# Designing a minibinder for ribosomal protein bS21

The target was small ribosomal subunit protein bS21 from Magnetococcus marinus.

Target sequence: MRVDVYDNNVDQAIRVLKKKMNREGMFREMKKRKFFEKPSERRRRKKAEAIRRLRKKLRRASLAGLG

Starting binder: SLLLELQWKREVGDITRTFTVAVNEDGDGFHVQLIRRIYRKGELVVREVLGEHIAKGVFEMFDYMREAMKEQVKEAEEEEKEQIEIEAELAAAQ

This is the structural model for those sequences.
Amino acid sequence: MRVDVYDNNVDQAIRVLKKKMNREGMFREMKKRKFFEKPSERRRRKKAEAIRRLRKKLRRASLAGLG
Amino acid sequence: SLLLELQWKREVGDITRTFTVAVNEDGDGFHVQLIRRIYRKGELVVREVLGEHIAKGVFEMFDYMREAMKEQVKEAEEEEKEQIEIEAELAAAQ
Repeated sequence: MRVDVYDNNVDQAIRVLKKKMNREGMFREMKKRKFFEKPSERRRRKKAEAIRRLRKKLRRASLAGLG
Repeated sequence: SLLLELQWKREVGDITRTFTVAVNEDGDGFHVQLIRRIYRKGELVVREVLGEHIAKGVFEMFDYMREAMKEQVKEAEEEEKEQIEIEAELAAAQ
């Protein structure tokens, strides 16, 4: 299914997309296939990802400071 | 298979530019791609995958879609604003 972004309003387009998914039963199908990550699990993974990005940035800054 | 598409389009003269966030099903989760296309007189002249992401859940999928599209739309708005400013300066110099 496709939704177009109007007036550069990405948030509204996402809301429309979610409504279409609910009407067509796609959330029910996705749950059956175990694609549904809980918000707490997502926050934990994103936090770990952010820490990795920060560590990479600090390593690059340290290497640039060696010269 | 393609599950979802979010598309932004801007047409200026013969040039059409789109950003598409496409979500496909695969065995490991949701494969989410951000794709830029440019058409001239209806002919595809540029296709570029700007980014991709494997989302493990529906919330992550939507979060990436929203953030990726917002970034591209914001960048496009800044480019358009800059072009308008340049054109205004050139017109004023005449």

All structures and binding changes here were predicted by computer, not measured in the lab.

## The first strand and the start of the helix

The first design changed binder arginine 10 to lysine, lysine 56 to glutamate and glutamate 75 to leucine. Arg10 had hydrogen-bonded to target Asn8, Lys56 had grazed target Phe35 through Glu37, and Glu75 had no steady partner. The predicted effect on binding was essentially nil, so the starting binder remained the template, the best design so far. In a shifted pose, Glu56 formed a salt bridge with target Arg52 while Lys10 lost the hydrogen bond, perhaps an even trade.

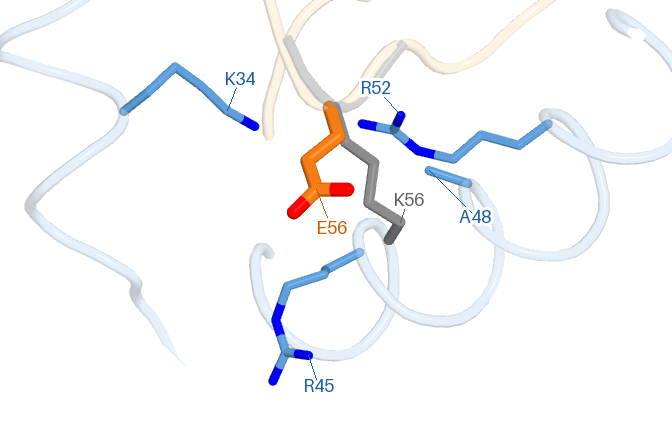
Lysine 56 (gray, overlaid on the new pose) to glutamate (orange), with target Lys34, Arg45 and Arg52 (blue). In every panel, a dashed line is a polar contact in that particular model; the text counts only contacts that most of the models share.

Next came leucine 4 to alanine, glutamine 7 to valine, tryptophan 8 to leucine and glutamate 60 to aspartate. Their respective target partners had included a methionine cluster, Arg2, Asn8 and Arg45. Together, the mutations impaired predicted binding. Ala4 traded the methionines for target Leu17, Leu8 lost the Asn8 hydrogen bond, and Asp60 lost a salt bridge. The smaller side chains probably fell short of their partners.

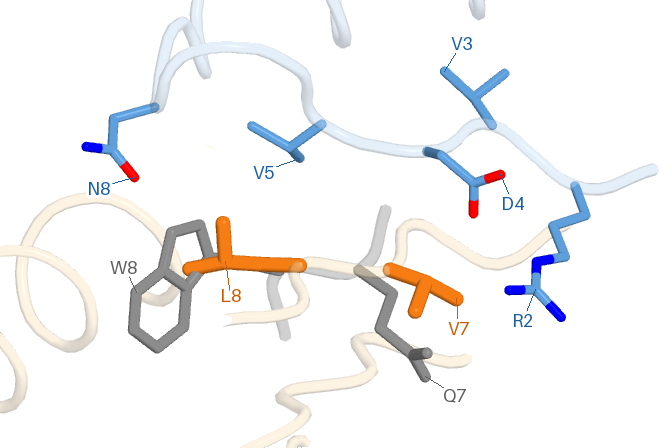
Glutamine 7 to valine and tryptophan 8 to leucine, with target Arg2, Val5 and Asn8.

Glutamine 7 to valine, where the binder's strand paired with target Val3 and Val5, was then combined with arginine 10 to lysine and lysine 56 to glutamate. The computed verdict was neutral. Val7 preserved the pairing, which ran through backbone atoms and apparently did not need glutamine.

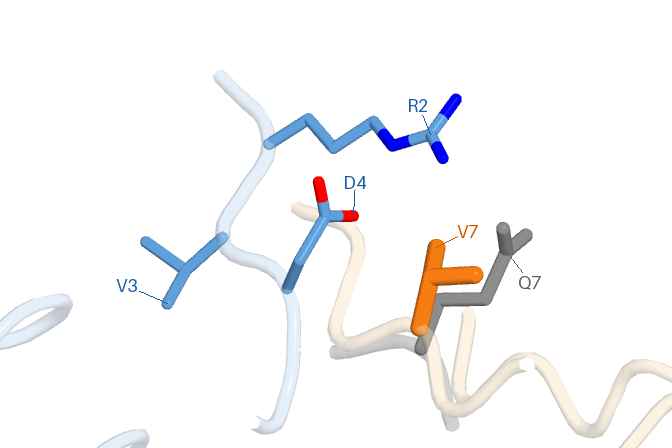
Glutamine 7 to valine, with target Arg2, Val3 and Asp4.

Phenylalanine 62 to leucine accompanied lysine 56 to glutamate and glutamate 75 to leucine. The ring had rested against target Ile14, Leu17, Lys18, Met21 and Phe27. Predicted binding improved slightly, and this became the template. Leu62 kept only Lys18 and Phe27, but binder Glu60 no longer sat near target Glu37, possibly easing repulsion.

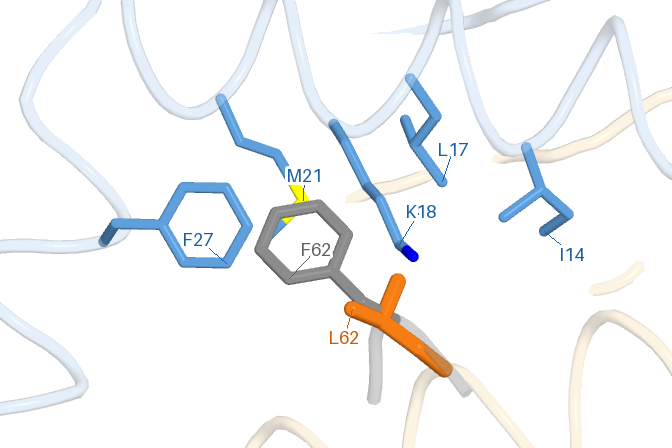
Phenylalanine 62 to leucine, with target Ile14, Leu17, Lys18, Met21 and Phe27.

Another design changed glutamate 5 to methionine, beside target Arg2, and histidine 53 to aspartate, at a position with no steady partner. The pair left modelled binding about the same. Met5 maintained the strand pairing, and Asp53 formed a salt bridge with target Arg55 in a shifted pose. Binder Leu6 lost target Ile14, which may have offset that gain.

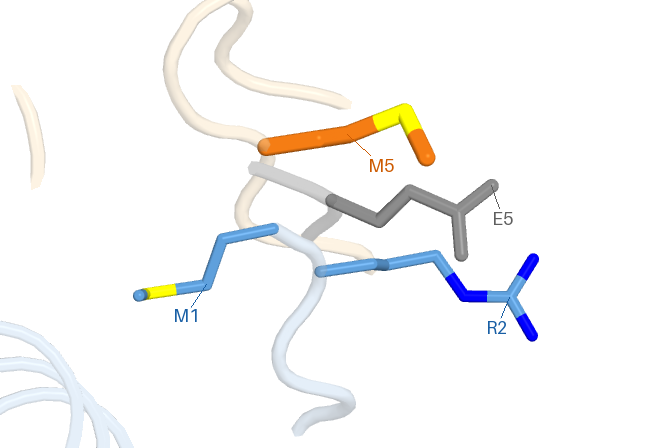
Glutamate 5 to methionine, with target Met1 and Arg2.

## Hydrophobic contacts along the strand and helix

Leucine 4 to isoleucine, valine 58 to leucine and leucine 62 to phenylalanine altered residues covering the target's methionines and Phe27, while glutamate 71 to glutamine altered an unengaged one. The prediction came out neutral. The pose moved, and both Ile4 and Phe62 met target Leu17 and Met21, suggesting that this patch accepted several hydrophobic arrangements.

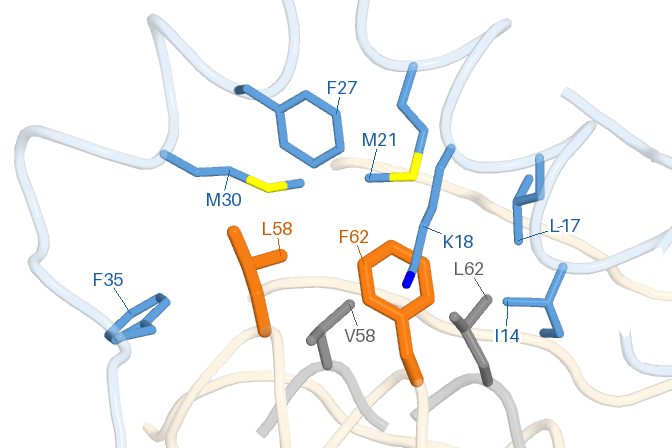
Leucine 62 to phenylalanine and valine 58 to leucine, with target Met21, Phe27 and Met30.

Leucine 3 to alanine trimmed a side chain touching target Met26, and valine 73 to threonine added a hydroxyl beside target Asn8 and Val10. This did essentially nothing to predicted binding. Both positions lost packing, but Ala3 kept its backbone bond, and binder Leu2 reached Met26, perhaps compensating.

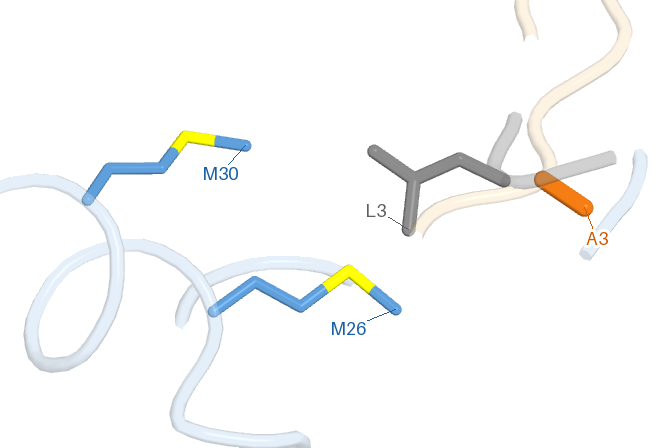
Leucine 3 to alanine, with target Met26 and Met30.

Valine 58 to isoleucine, against target Phe27 and Met30, came with phenylalanine 59 to aspartate and alanine 68 to valine, both at positions lacking steady contacts in this template. Computed binding hardly changed. Although the pose shifted, Ile58 held the same partners and the other two stayed unengaged, which likely explained the tolerance.

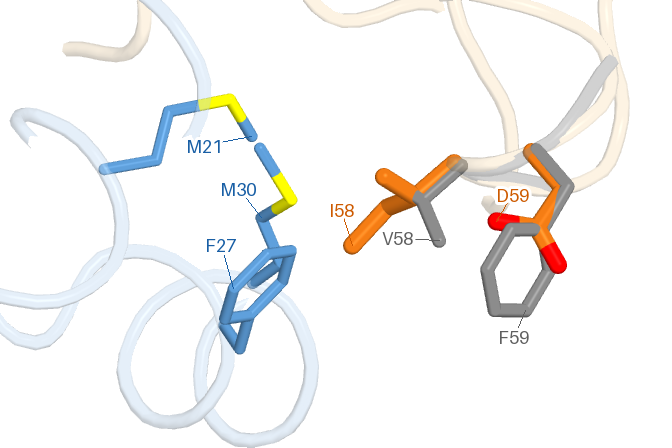
Valine 58 to isoleucine and phenylalanine 59 to aspartate, overlaid, with target Met21, Phe27 and Met30.

Glutamate 5 to leucine, next to target Arg2, was evaluated with glutamate 67 to glutamine, which had no regular partner. The predicted effect was neutral. Leu5 kept the backbone bonds to target Met1 and Val3, so a negative charge here seemed dispensable.

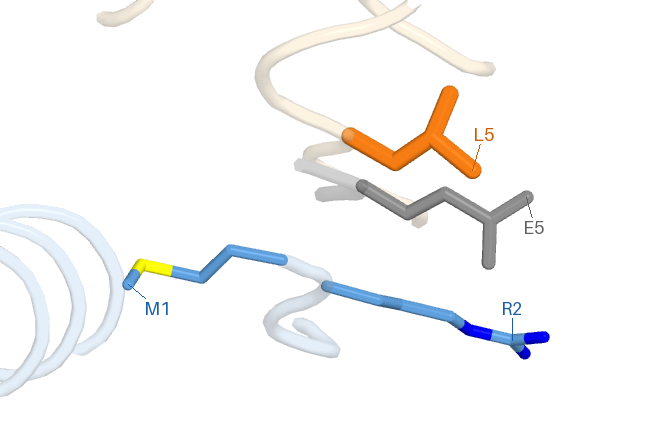
Glutamate 5 to leucine, with target Met1 and Arg2.

## The loops and neighboring strands

Aspartate 26 to tyrosine changed a loop residue without lasting contacts, and glutamate 77 to methionine replaced a hydrogen-bond partner of target Asn8. Modelled binding stayed level with the template. Tyr26 hydrogen-bonded to target Glu41, while Met77 merely rested against Asn8, so gains and losses may have cancelled.

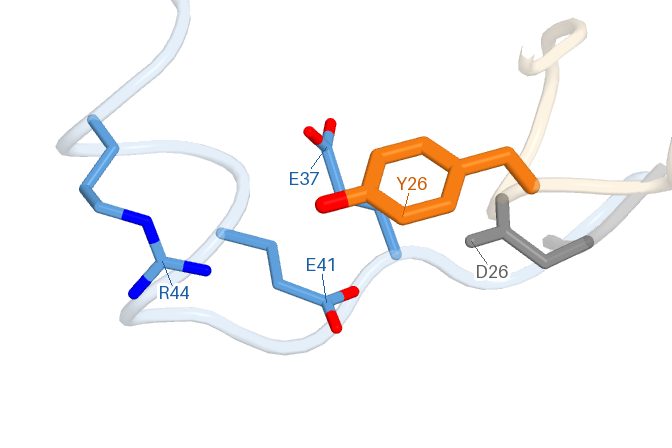
Aspartate 26 to tyrosine, overlaid, with target Glu37, Glu41 and Arg44.

The next design combined tryptophan 8 to leucine, aspartate 14 to lysine, glutamate 25 to proline and valine 58 to isoleucine. On the target, Trp8 had bonded to Asn8, Glu25 had paired with Arg33, and Val58 had touched Phe27 and Met30; binder Asp14 had no steady partner. These mutations weakened predicted binding. The pose shifted, and Leu8 and Pro25 lost those polar interactions, either of which could have mattered. Proline also tends to disrupt strands.

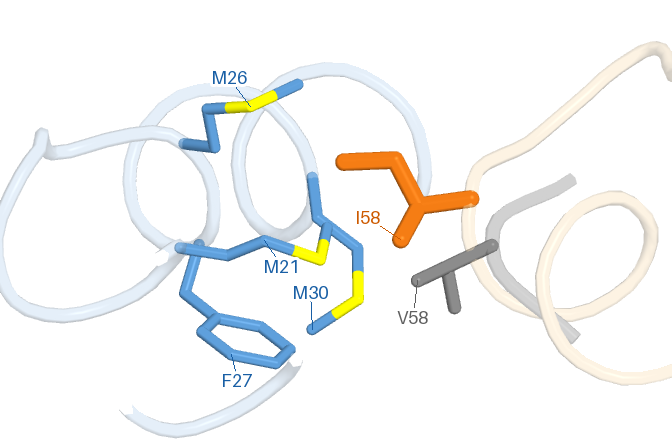
Valine 58 to isoleucine, with target Met21, Met26, Phe27 and Met30.

Leucine 2 to proline, glutamine 7 to valine, aspartate 28 to asparagine and glutamate 78 to isoleucine followed. Only Gln7 had engaged the target steadily, along its strand. The computed verdict was favorable, making this the new template. Val7 kept the same contacts, while Pro2 and Asn28 just brushed target Met1 and Phe35, respectively. The contacts did not explain the gain.

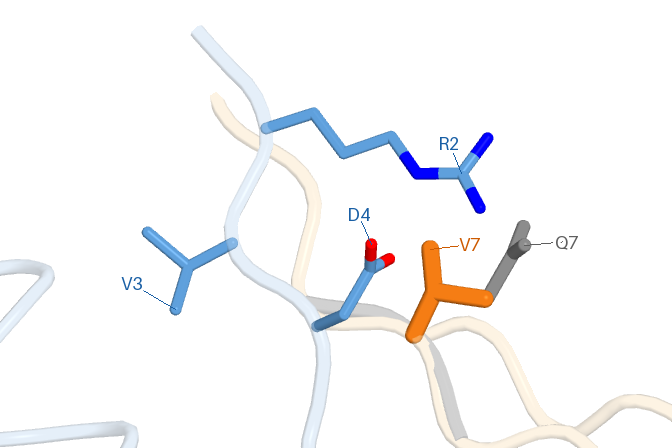
Glutamine 7 to valine, overlaid, with target Arg2, Val3 and Asp4.

Isoleucine 54 to glutamate and glutamine 72 to alanine both replaced residues with no stable hold on the target. The variant improved predicted binding and became the template. Glu54 only skimmed target Lys46, and Ala72 target Leu58. However, the pose shifted, bringing binder Phe19 and Leu50 onto Leu58, and binder Leu34 onto target Leu54. The benefit was probably indirect, through this added hydrophobic packing.

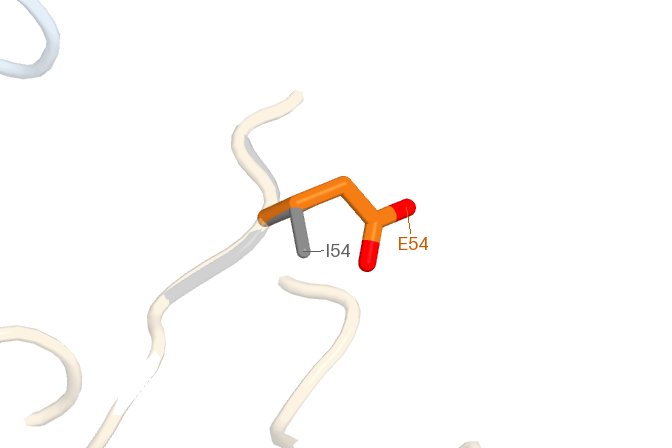
Isoleucine 54 to glutamate, overlaid, with no target residue near enough to show.

## Around the target's N-terminal strand

Glutamate 5 to tyrosine and valine 7 to asparagine, both beside target Arg2, were joined by arginine 10 to tyrosine, at target Asn8, and glutamate 60 to leucine, near target Glu37 and Arg43. Together they sharply impaired predicted binding. The strand pairing survived, but Tyr10 lost Asn8, Leu60 lost Arg43, and binder Leu6 left target Ala13 and Ile14. Backbone pairing alone was apparently insufficient.

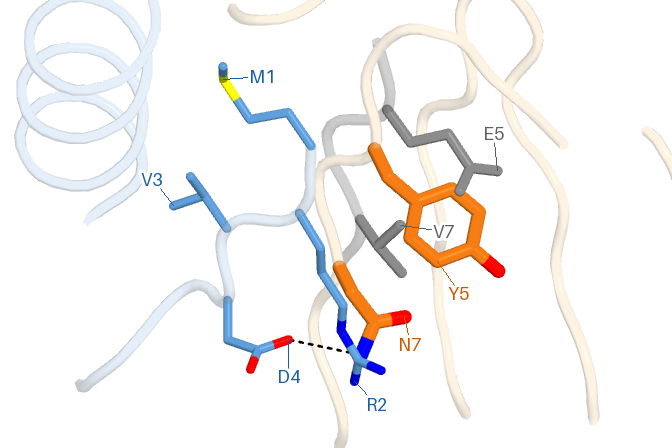
Valine 7 to asparagine and glutamate 5 to tyrosine, with target Met1 through Asp4.

Glutamate 25 to tyrosine, methionine 69 to aspartate and valine 73 to histidine were assessed together. Glu25 had paired with target Arg33, Met69 had touched target Val5 and Val10, and Val73 target Asn8 and Val10. The prediction was strongly unfavorable. No reliable pose emerged, so the new contacts were unknown. Burying aspartate's charge against valines was a plausible cause, though it was never tested alone.

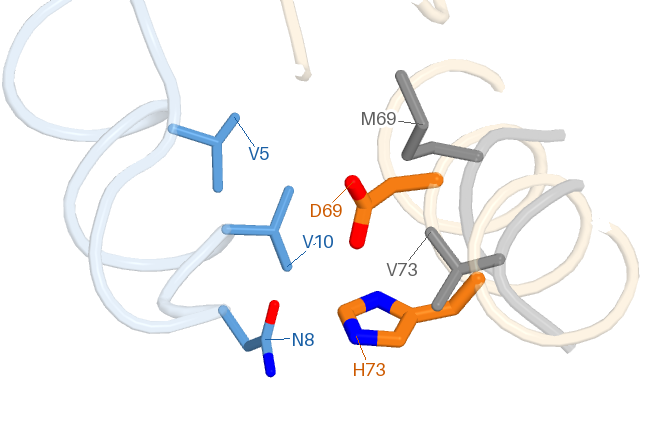
Methionine 69 to aspartate and valine 73 to histidine, overlaid, with target Val5, Asn8 and Val10.

## Along the target's central loop and C-terminal helix

Another design carried glutamate 5 to valine, glycine 57 to lysine, glutamate 71 to histidine and glutamate 79 to alanine. The glutamates had contacted target Arg2, Arg55 and Ser62, respectively, while Gly57 had grazed the target's loop. Predicted binding fell. Val5 kept its contacts and Lys57 settled against that loop in a shifted pose, but losing the Arg55 salt bridge and Ser62 hydrogen bond may have cost more.

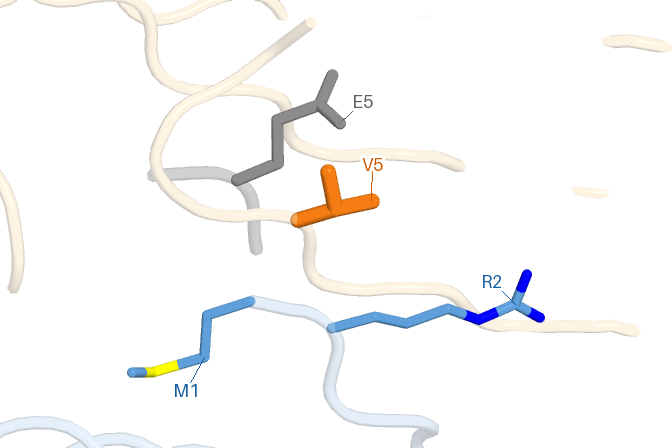
Glutamate 5 to valine, with target Met1 and Arg2.

Tryptophan 8 to leucine returned with histidine 53 to phenylalanine and phenylalanine 59 to glutamate. In this template, Trp8 bonded to target Asn8, His53 lay against target Lys46, Lys47 and Ala50, and Phe59 against target Phe36 and Glu37. The combination reduced modelled binding. Phe53 touched target Ala50 and Leu54, Glu59 left the loop, and Leu8 lost Asn8. Every design containing Leu8 fared worse, implicating that mutation without isolating it.

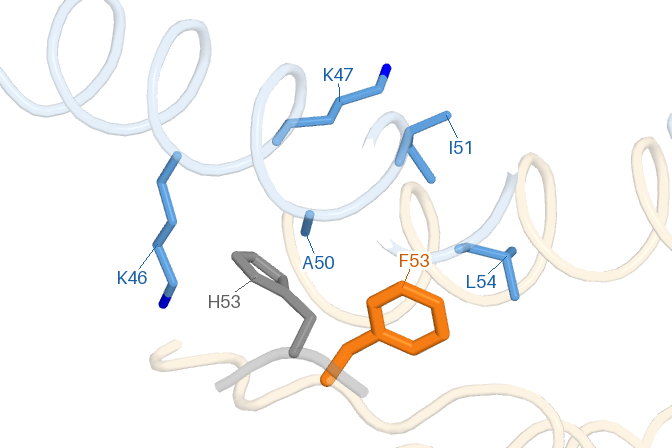
Histidine 53 to phenylalanine, with target Lys46, Lys47, Ala50 and Leu54.

Arginine 36 to tryptophan, glutamate 60 to tyrosine and alanine 72 to phenylalanine introduced aromatic rings. Arg36 and Ala72 had lightly touched target Ala61 and Leu58, and Glu60 had met target Glu37 and Arg43. The computed verdict was unfavorable. Each ring found packing, but binder Phe19 lost Leu58 and binder Glu25 lost its salt bridge. The added bulk may have disturbed the existing fit.

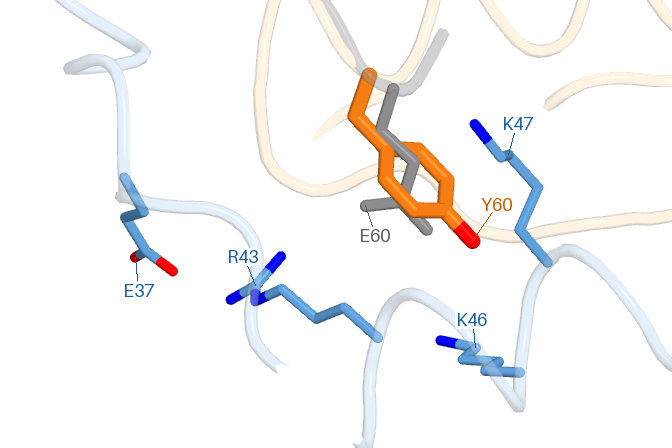
Glutamate 60 to tyrosine, with target Glu37, Arg43, Lys46 and Lys47.

Glutamate 25 to proline, phenylalanine 59 to aspartate, tyrosine 64 to leucine and glutamate 77 to aspartate changed residues whose target partners included Arg33, Phe36, Ile51 and Asn8, respectively. Predicted binding dropped steeply. Asp77 kept its hydrogen bond, but Pro25 lost the salt bridge, Asp59 disengaged, and Leu64 retained only target Lys47. Asp59 had been tolerated earlier, perhaps because Phe59 then had no contacts to lose.

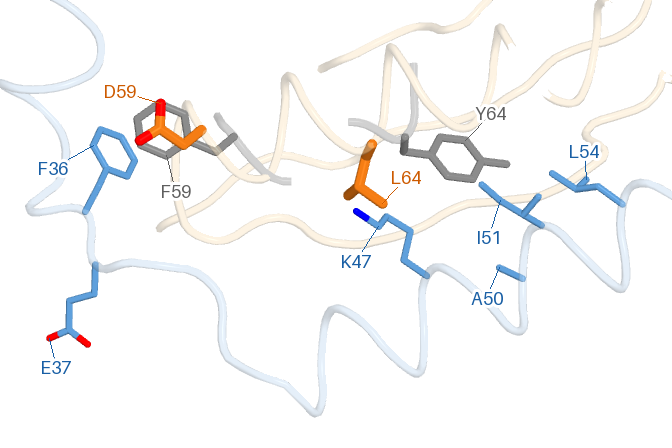
Tyrosine 64 to leucine and phenylalanine 59 to aspartate, with target Phe36, Glu37, Lys47 and Ile51.

## The whole interface

The best design was the template that introduced Glu54 and Ala72, having inherited Pro2, Val7, Asn28, Glu56, Leu62, Leu75 and Ile78. Its predicted binding was far better than the starting binder's, with moderate confidence in the modelled interface.

Final binder: SPLLELVWKREVGDITRTFTVAVNEDGNGFHVQLIRRIYRKGELVVREVLGEHEAEGVFEMLDYMREAMKEAVKLAEIEEKEQIEIEAELAAAQ

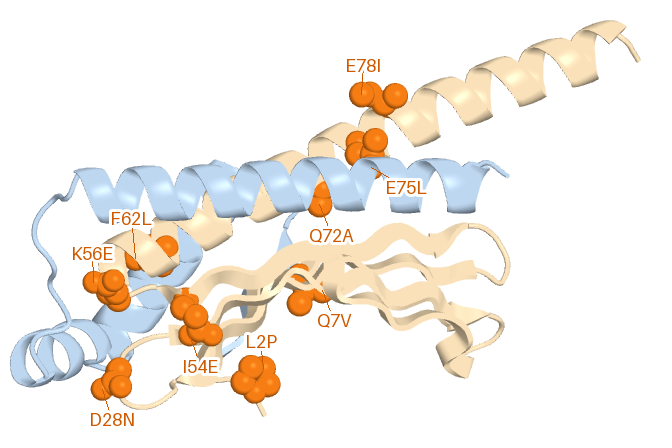
The final complex, with the target pale blue, the binder pale orange and mutated side chains as orange spheres.

The predictions favored a binder strand pairing with target Met1 through Val5, supported by hydrophobic Leu4 and Leu6 and by Trp8 bonding to target Asn8. On the binder's helix, they favored nonpolar residues at 58 and 62 against target Phe27, and at 69 and 73 against target Val10. Binder positions 5, 58 and 62 tolerated some variation.

Farther along, the favored binder placed aromatic Phe59 on the target's loop, and Tyr64, Phe19, Leu34, Leu50 and Leu75 on hydrophobic parts of its C-terminal helix. Acidic side chains at binder positions 25, 56, 63, 67 and 71 complemented the target's arginines and lysines.

Because mutations always came in groups, the warnings remained inferences. The predictions argued against leucine at binder position 8, proline at 25, a charge at 69, an acid replacing an engaged Phe59, and extra bulk that displaced established contacts.